Side-chain replacements in a nanobody directed at a DUF1652 protein

The surface that the nanobody covers consists of an exposed β-strand and an adjacent helical face on the target, a DUF1652 domain-containing protein from Pseudomonadaceae. All structures and binding effects here are model predictions, and experiments might show otherwise.

Target sequence: MKRSEHLTVTDIETVLNNSMRSVRSKCRVEADRTLTVQLNYQDEDFTVVGISRDQYRDVQSLRQLGRHLLEEIEATIIMSAMRNNTSLRAKAQAH

Starting nanobody: DVQLQASGGGSVQAGGSLRLSCVASQNIFPLMPTGWYRQVPGSQRERVALILKQGWLVAGSVEGRFTISRDNAKNSIYLQMNNLKPEDSAVYYCRAGGREDYWGQGTQVTVSS

Co-folded model of the target and the binder:
């Protein structure tokens, strides 16, 4: 059983992948001790950098991180879908 | 009701730096997903960098070169662009919104080799 200070990158990836259904993620811990998460959601790749140590310190924090990341990324995808006519103010959808 | 104004674009040689600014007429940036997009003529707008509660979402092509930040006292977000490359040339747009969608008017960045 591992303490939060002994979580490996593989442990972090496992918890995040279990916390974010339909998402595959790879992680690295940077020299400044921030976490970088590369993840694929609905065939789109996202890189999130600058994740503070408090957010990945232990399994509970990692589960919350996964849930919050998924929420933010889903919000981003909704914004992109609404902009299918990106240069116009959703003209095709308004008529 | 909410307006975003982008500025700070210009022409620069490859390897140079620029700092983009986006000012909101109301203090909305802490309340919703915010960041920068860019568009080259003939292409769809692409995500460059977003501020998330958990960290910063960045495009792989700008990782380590561009930094996004927010100043709540000035109702502003910024994009610091370092080590610029010709492929970074585009119109840059700031955006705020999830269900509501606010865009700046765009600011042109041109990087010459």
């Amino acid at each position: 059983m591992k303490r939060s200070e002994h979580l490996t990158v593989t442990d972090i990836e496992t918890v995040l992948n279990n916390s974010m259904r339909s998402v595959r993620s790879k992680c690295r811990v940077e020299a400044d001790r921030t976490l970088t998460v590369q993840l694929n959601y609905q065939d789109e790749d996202f890189t999130v950098v600058g994740i503070s140590r408090d957010q990945y310190r232990d399994v509970q924090s990692l589960r919350q991180l996964g849930r919050h990341l998924l929420e933010e990324i889903e919000a981003t995808i909704i914004m992109s879908a609404m902009r299918n006519n990106t240069s116009l103010r959703a003209k095709a959808q308004a008529h | 009701d909410v307006q975003l104004q982008a500025s700070g674009g210009g022409s620069v040689q490859a390897g140079g730096s620029l700092r983009l600014s986006c000012v909101a007429s109301q203090n909305i940036f802490p309340l919703m997903p915010t960041g920068w997009y860019r568009q080259v003529p003939g292409s769809q707008r692409e995500r460059v960098a977003l501020i998330l509660k958990q960290g910063w979402l960045v495009a792989g092509s700008v990782e380590g070169r561009f930094t996004i930040s927010r100043d709540n006292a000035k109702n502003s977000i910024y994009l610091q662009m370092n080590n610029l490359k010709p492929e970074d040339s585009a119109v840059y747009y700031c955006r705020a919104g999830g269900r509501e969608d606010y865009w700046g008017q765009g600011t042109q960045v041109t990087v010459s080799s």

Numbering is sequential along each chain and follows no antibody scheme. At the start, binder W56 and V58 in CDR2 pair through their backbones with target V49 and T47, while binder L50 and L52 lie against the helical face. Framework residues R47 and E63 form salt bridges with target E44 and R28. Each variant is compared with the incumbent, the best design up to that point.

R95->Y in CDR3 is a probable impairment. The arginine packs against target M79 and hydrogen-bonds to its backbone, though it sits near the like charge of target R83. Tyrosine removes that charge but loses M79 and only grazes R83. The pose shifts, bringing binder P33 against target T76 and binder Q54 against target Q55, apparently without making up the loss.

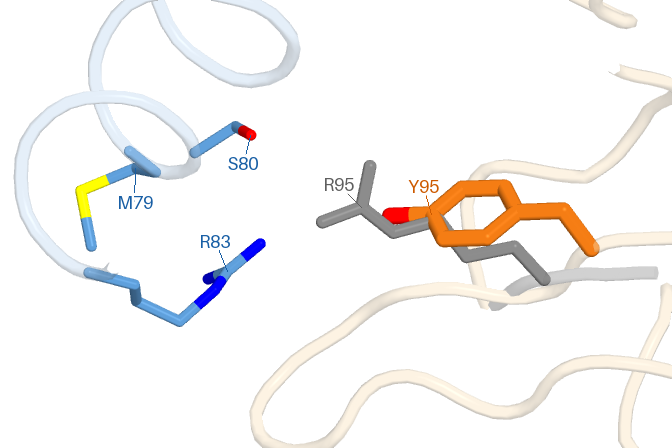
R95->Y beside target M79, S80 and R83, with the old side chain gray, the new one orange and target residues blue. Only one of the repeated predictions is pictured each time, with dashes for its possible hydrogen bonds; the text goes by what most predictions agree on, which may be fewer bonds.

After V58->G in CDR2, the binder is predicted to hold the target far more loosely than the incumbent does. Valine packs on target T47 and pairs with its backbone, whereas the glycine variant has no reliable pose. Glycine keeps the backbone groups needed for pairing, so the likely problem is added flexibility and lost side-chain support.

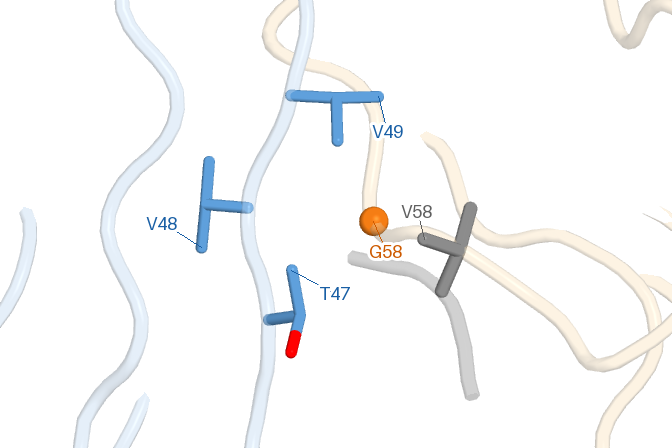
V58->G with target T47, V48 and V49.

R99->W in CDR3 is predicted to disfavor binding. Arginine only brushes target M82, and tryptophan only brushes target R83, leaving its large ring with little to cover. Binder Q54 gains packing on target Q55 and binder G60 pairs with the backbone of target D45, but binder R95 stops packing on target M79. These mixed changes offer no clear explanation.

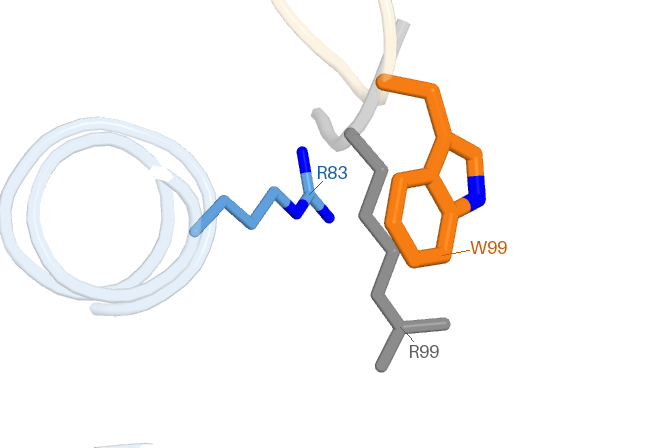
R99->W with target R83.

Under G55->N in CDR2, the computed affinity falls. The glycine lies lightly against target V48, V49 and G50. Asparagine packs on target V48 and I51 and hydrogen-bonds to target Q55. The pose shifts: binder Q54 gains packing and a hydrogen bond with Q55 but leaves target H68, and binder L57 reaches target I73. Despite the added contacts, this spot may be too tight for a side chain, or need a backbone shape that glycine adopts more easily.

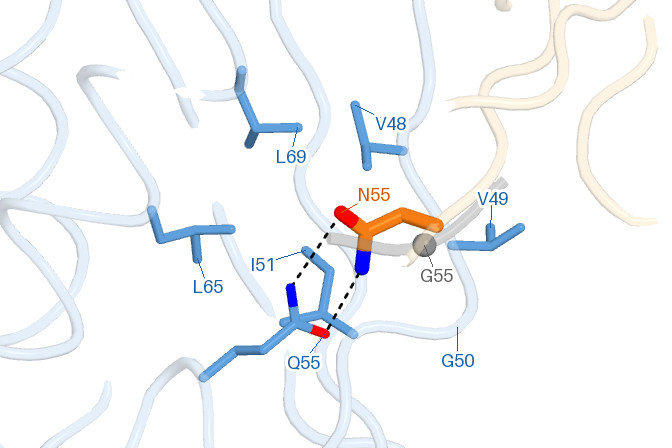
G55->N with target V48, V49, G50, I51, Q55, L65 and L69.

Q54->T in CDR2 is a probable improvement. Glutamine packs against target L65, H68 and L69 and makes a backbone hydrogen bond with target Q55. Threonine keeps all of this and adds hydrogen bonds to target E72 through both side chain and backbone, while binder L57 gains packing on target I73. A short side chain with both a methyl and a hydroxyl seems well suited to a site where leucines adjoin a carboxylate. This variant becomes the incumbent.

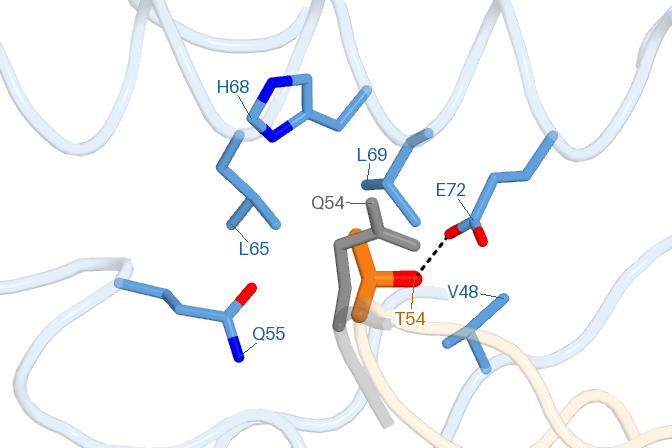
Q54->T with target V48, Q55, L65, H68, L69 and E72.

With R99->Q, the binder is expected to hold on about as tightly as the incumbent, which stays in place. Neither side chain makes a lasting contact with the target, so removing the charge plausibly has little to act on.

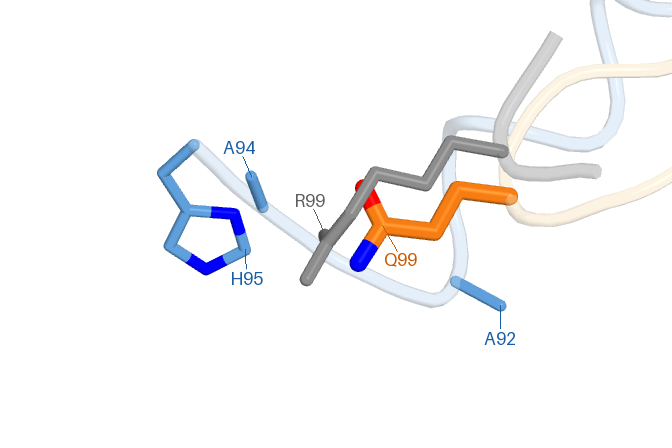
R99->Q with target A92, A94 and H95.

K53->I in CDR2 is predicted to disfavor binding strongly. The lysine's contact is a backbone hydrogen bond with target E72. Isoleucine retains it and adds packing on E72, yet the binder adopts a different pose. The local contacts do not explain the loss, although a branched hydrophobic side chain might distort the loop or sit poorly beside a carboxylate.

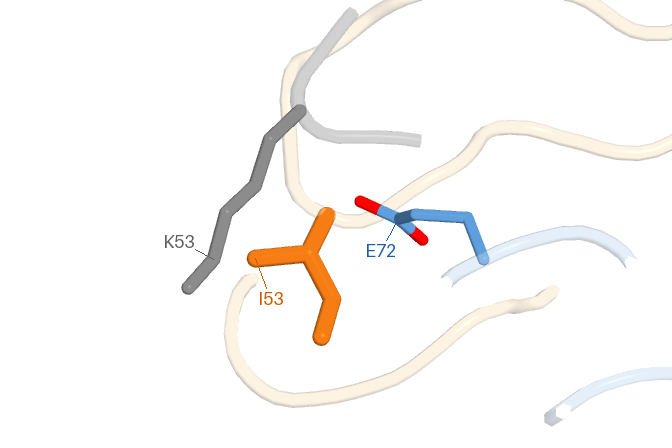
K53->I with target E72.

Under R99->E, the computed affinity is essentially unchanged, and the incumbent is retained. Glutamate, like arginine, has no persistent partner on the target. Tolerance of a full charge reversal suggests that this position lies outside the working interface.

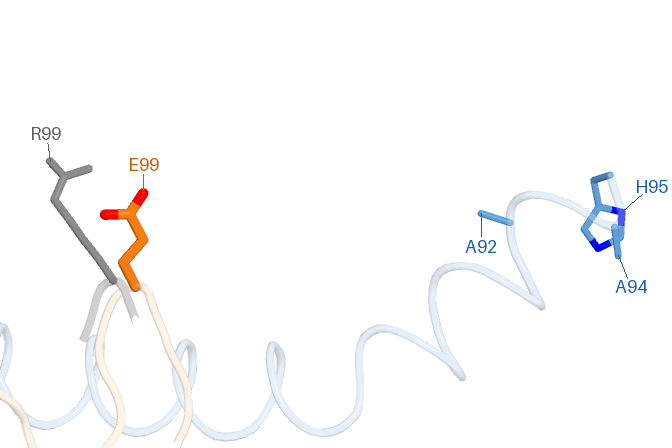
R99->E with target A92, A94 and H95.

R95->Y, now made alongside T54, is a probable wash. In this incumbent the arginine packs on target M79 without the earlier hydrogen bond. Tyrosine preserves that packing and also packs on and hydrogen-bonds to target R83. Binder Y37 bonds to R83 too, while binder L52 loses target V48. The replacement is not kept, but its earlier predicted penalty is gone, which shows how an effect can depend on the rest of the design.

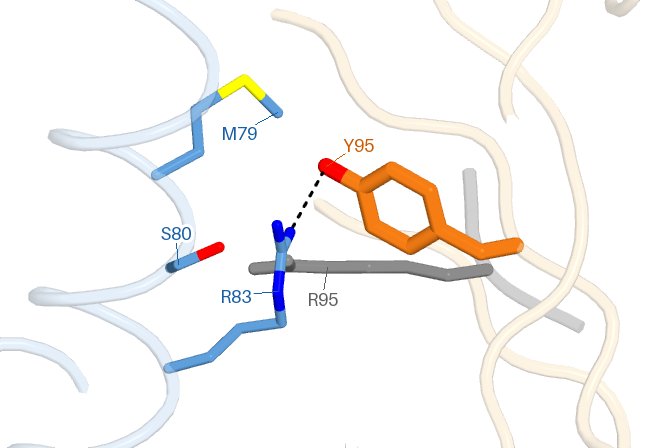
R95->Y in the T54 background, with target M79, S80 and R83.

After L57->H in CDR2, the modelled grip on the target is far looser than the incumbent's. Leucine packs on target F46 and I73, bridging strand and helix. Histidine keeps F46 and hydrogen-bonds to the backbone of target T47, but gives up I73. Binder R47 gains packing on F46, while binder T54 loses its bonds to target E72 and binder V58 its packing on T47. A polar ring appears to fit this hydrophobic site badly enough to unsettle its neighbors.

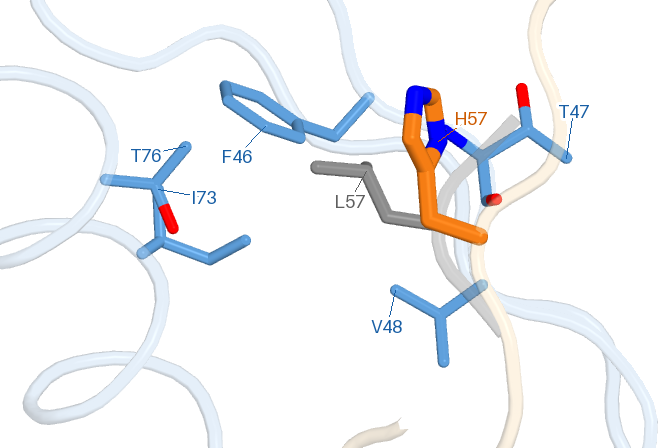
L57->H with target F46, T47, V48, I73 and T76.

T54->R is predicted to weigh heavily against binding. Arginine keeps the backbone bond with target Q55, packs on target Q55, L65 and H68, and hydrogen-bonds to H68. It loses threonine's packing on target L69 and its bonds to target E72, with no salt bridge in return. The pose shifts and binder R47 no longer packs on target T76. Arginine is probably too long for the spot that threonine fills.

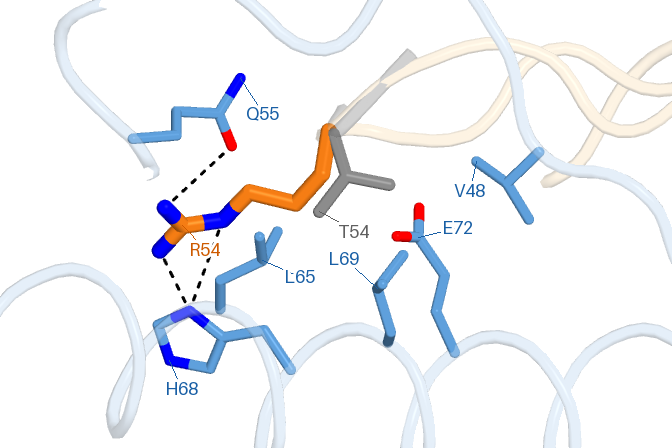
T54->R with target V48, Q55, L65, H68, L69 and E72.

Under L57->Q, the predicted affinity drops sharply. Glutamine packs on target F46 and V48 but, like histidine, loses target I73, and binder R47 again gains packing on F46. Here binder T54 keeps its bonds, which points to position 57 itself: placing a polar group among hydrophobic residues likely costs hydration that packing cannot repay.

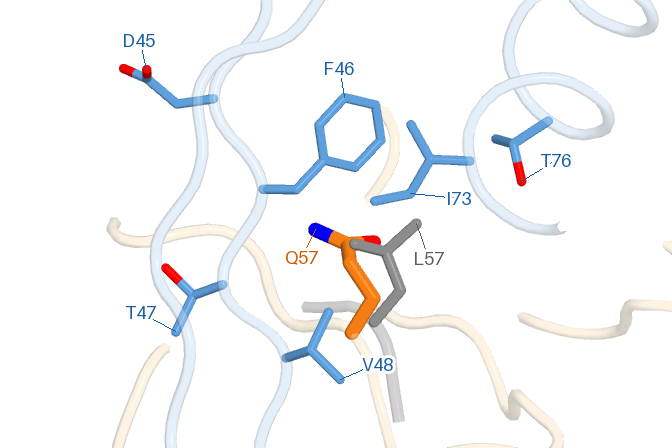
L57->Q with target D45, F46, T47, V48, I73 and T76.

K53->Q is probably neutral and is not carried forward. The backbone hydrogen bond with target E72 persists. Together with the isoleucine result, this suggests that the positive charge is dispensable provided the side chain stays flexible and polar.

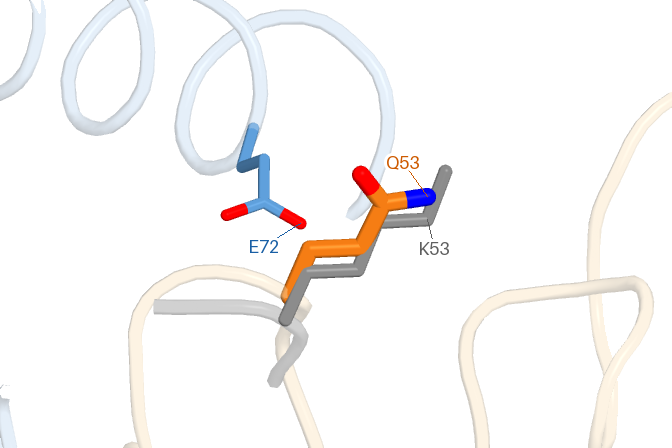
K53->Q with target E72.

After V58->Y, the binder is predicted to hold the target more tightly than the incumbent does. Valine packs on target T47 and V49, and tyrosine keeps only the V49 packing along with the backbone bond to T47. The pose shifts so that binder Y37 hydrogen-bonds to the backbone of target T76, and binder R47 packs on target F46 and bonds to the backbone of target I73. Binder L52 loses target V48. Tyrosine, like valine and unlike glycine, suits a strand, and the benefit may come from reseating the framework against the helix. This variant becomes the incumbent.

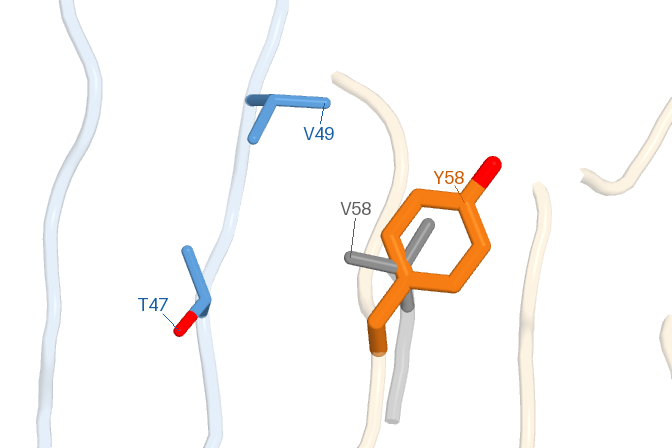
V58->Y with target T47 and V49.

R95->I is predicted to disfavor binding. In the current pose, arginine hydrogen-bonds to the backbone of target T76. Isoleucine, shorter and nonpolar, makes no stable contact. The pose shifts and binder R47 loses its bond to target I73, suggesting that a residue able to reach the helix from position 95 helps steady the framework.

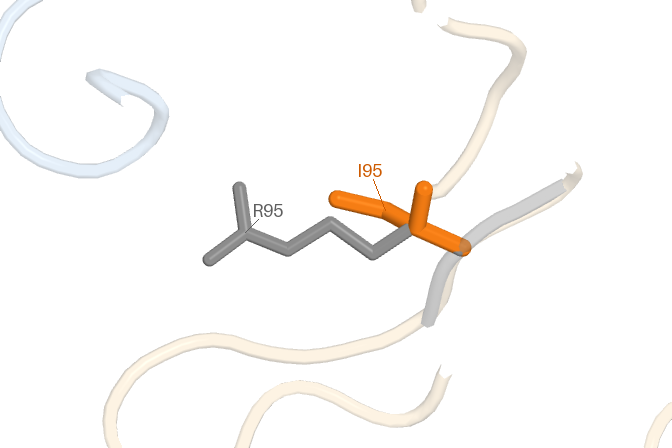
R95->I with the old binder laid onto the new pose and no target residue close enough to draw.

Under W56->D in CDR2, the computed affinity barely moves, and the incumbent stands. Aspartate loses tryptophan's packing on target V49 and G50 but keeps the backbone pairing with V49. The main chain therefore seems to do most of the work here.

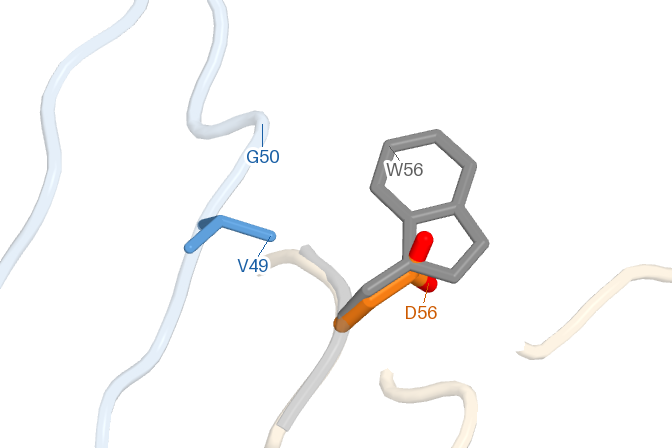
W56->D with target V49 and G50.

The best design overall carries Q54->T and V58->Y. It is predicted to bind far better than the starting nanobody, with a confidently modelled interface.

Final nanobody: DVQLQASGGGSVQAGGSLRLSCVASQNIFPLMPTGWYRQVPGSQRERVALILKTGWLYAGSVEGRFTISRDNAKNSIYLQMNNLKPEDSAVYYCRAGGREDYWGQGTQVTVSS

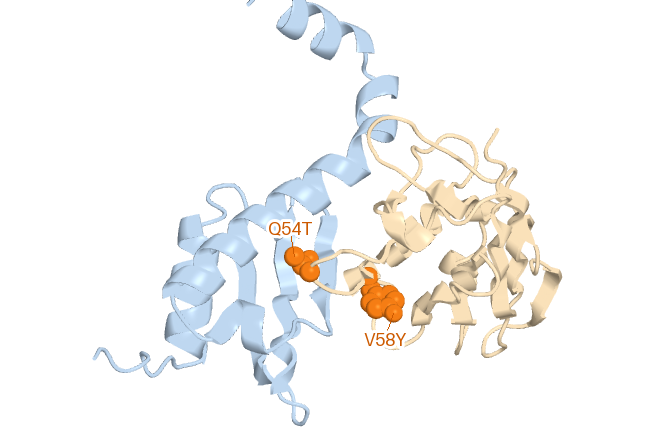
The final complex, with the target pale blue, the binder pale orange and side chains that differ from the start as orange spheres.

For this target, the predictions favor a CDR2 that pairs with the exposed strand while gripping the helix beside it. Binder positions 56 and 58 bond to the backbone of target V49 and T47, and G60 extends the pairing to target D45. Position 56 accepts tryptophan or aspartate, whereas 58 does best with tyrosine among the residues tried. Position 57 calls for a hydrophobic side chain such as leucine against target F46, V48 and I73. Position 54 favors a small hydroxyl-bearing residue that packs on target L65, H68 and L69 while bonding to E72. Glycine suits 55, and lysine or glutamine suits 53.

Around this core, the modelled interface uses binder Y37, R47, L50 and R95 at target T76, and salt bridges from binder R47 and E63 to target E44 and R28, although of these binder residues only R95 is varied. Position 99 is indifferent to charge. The predictions argue most strongly against glycine at 58, polar residues at 57, arginine at 54 and isoleucine at 53, and also against asparagine at 55, isoleucine at 95 and tryptophan at 99.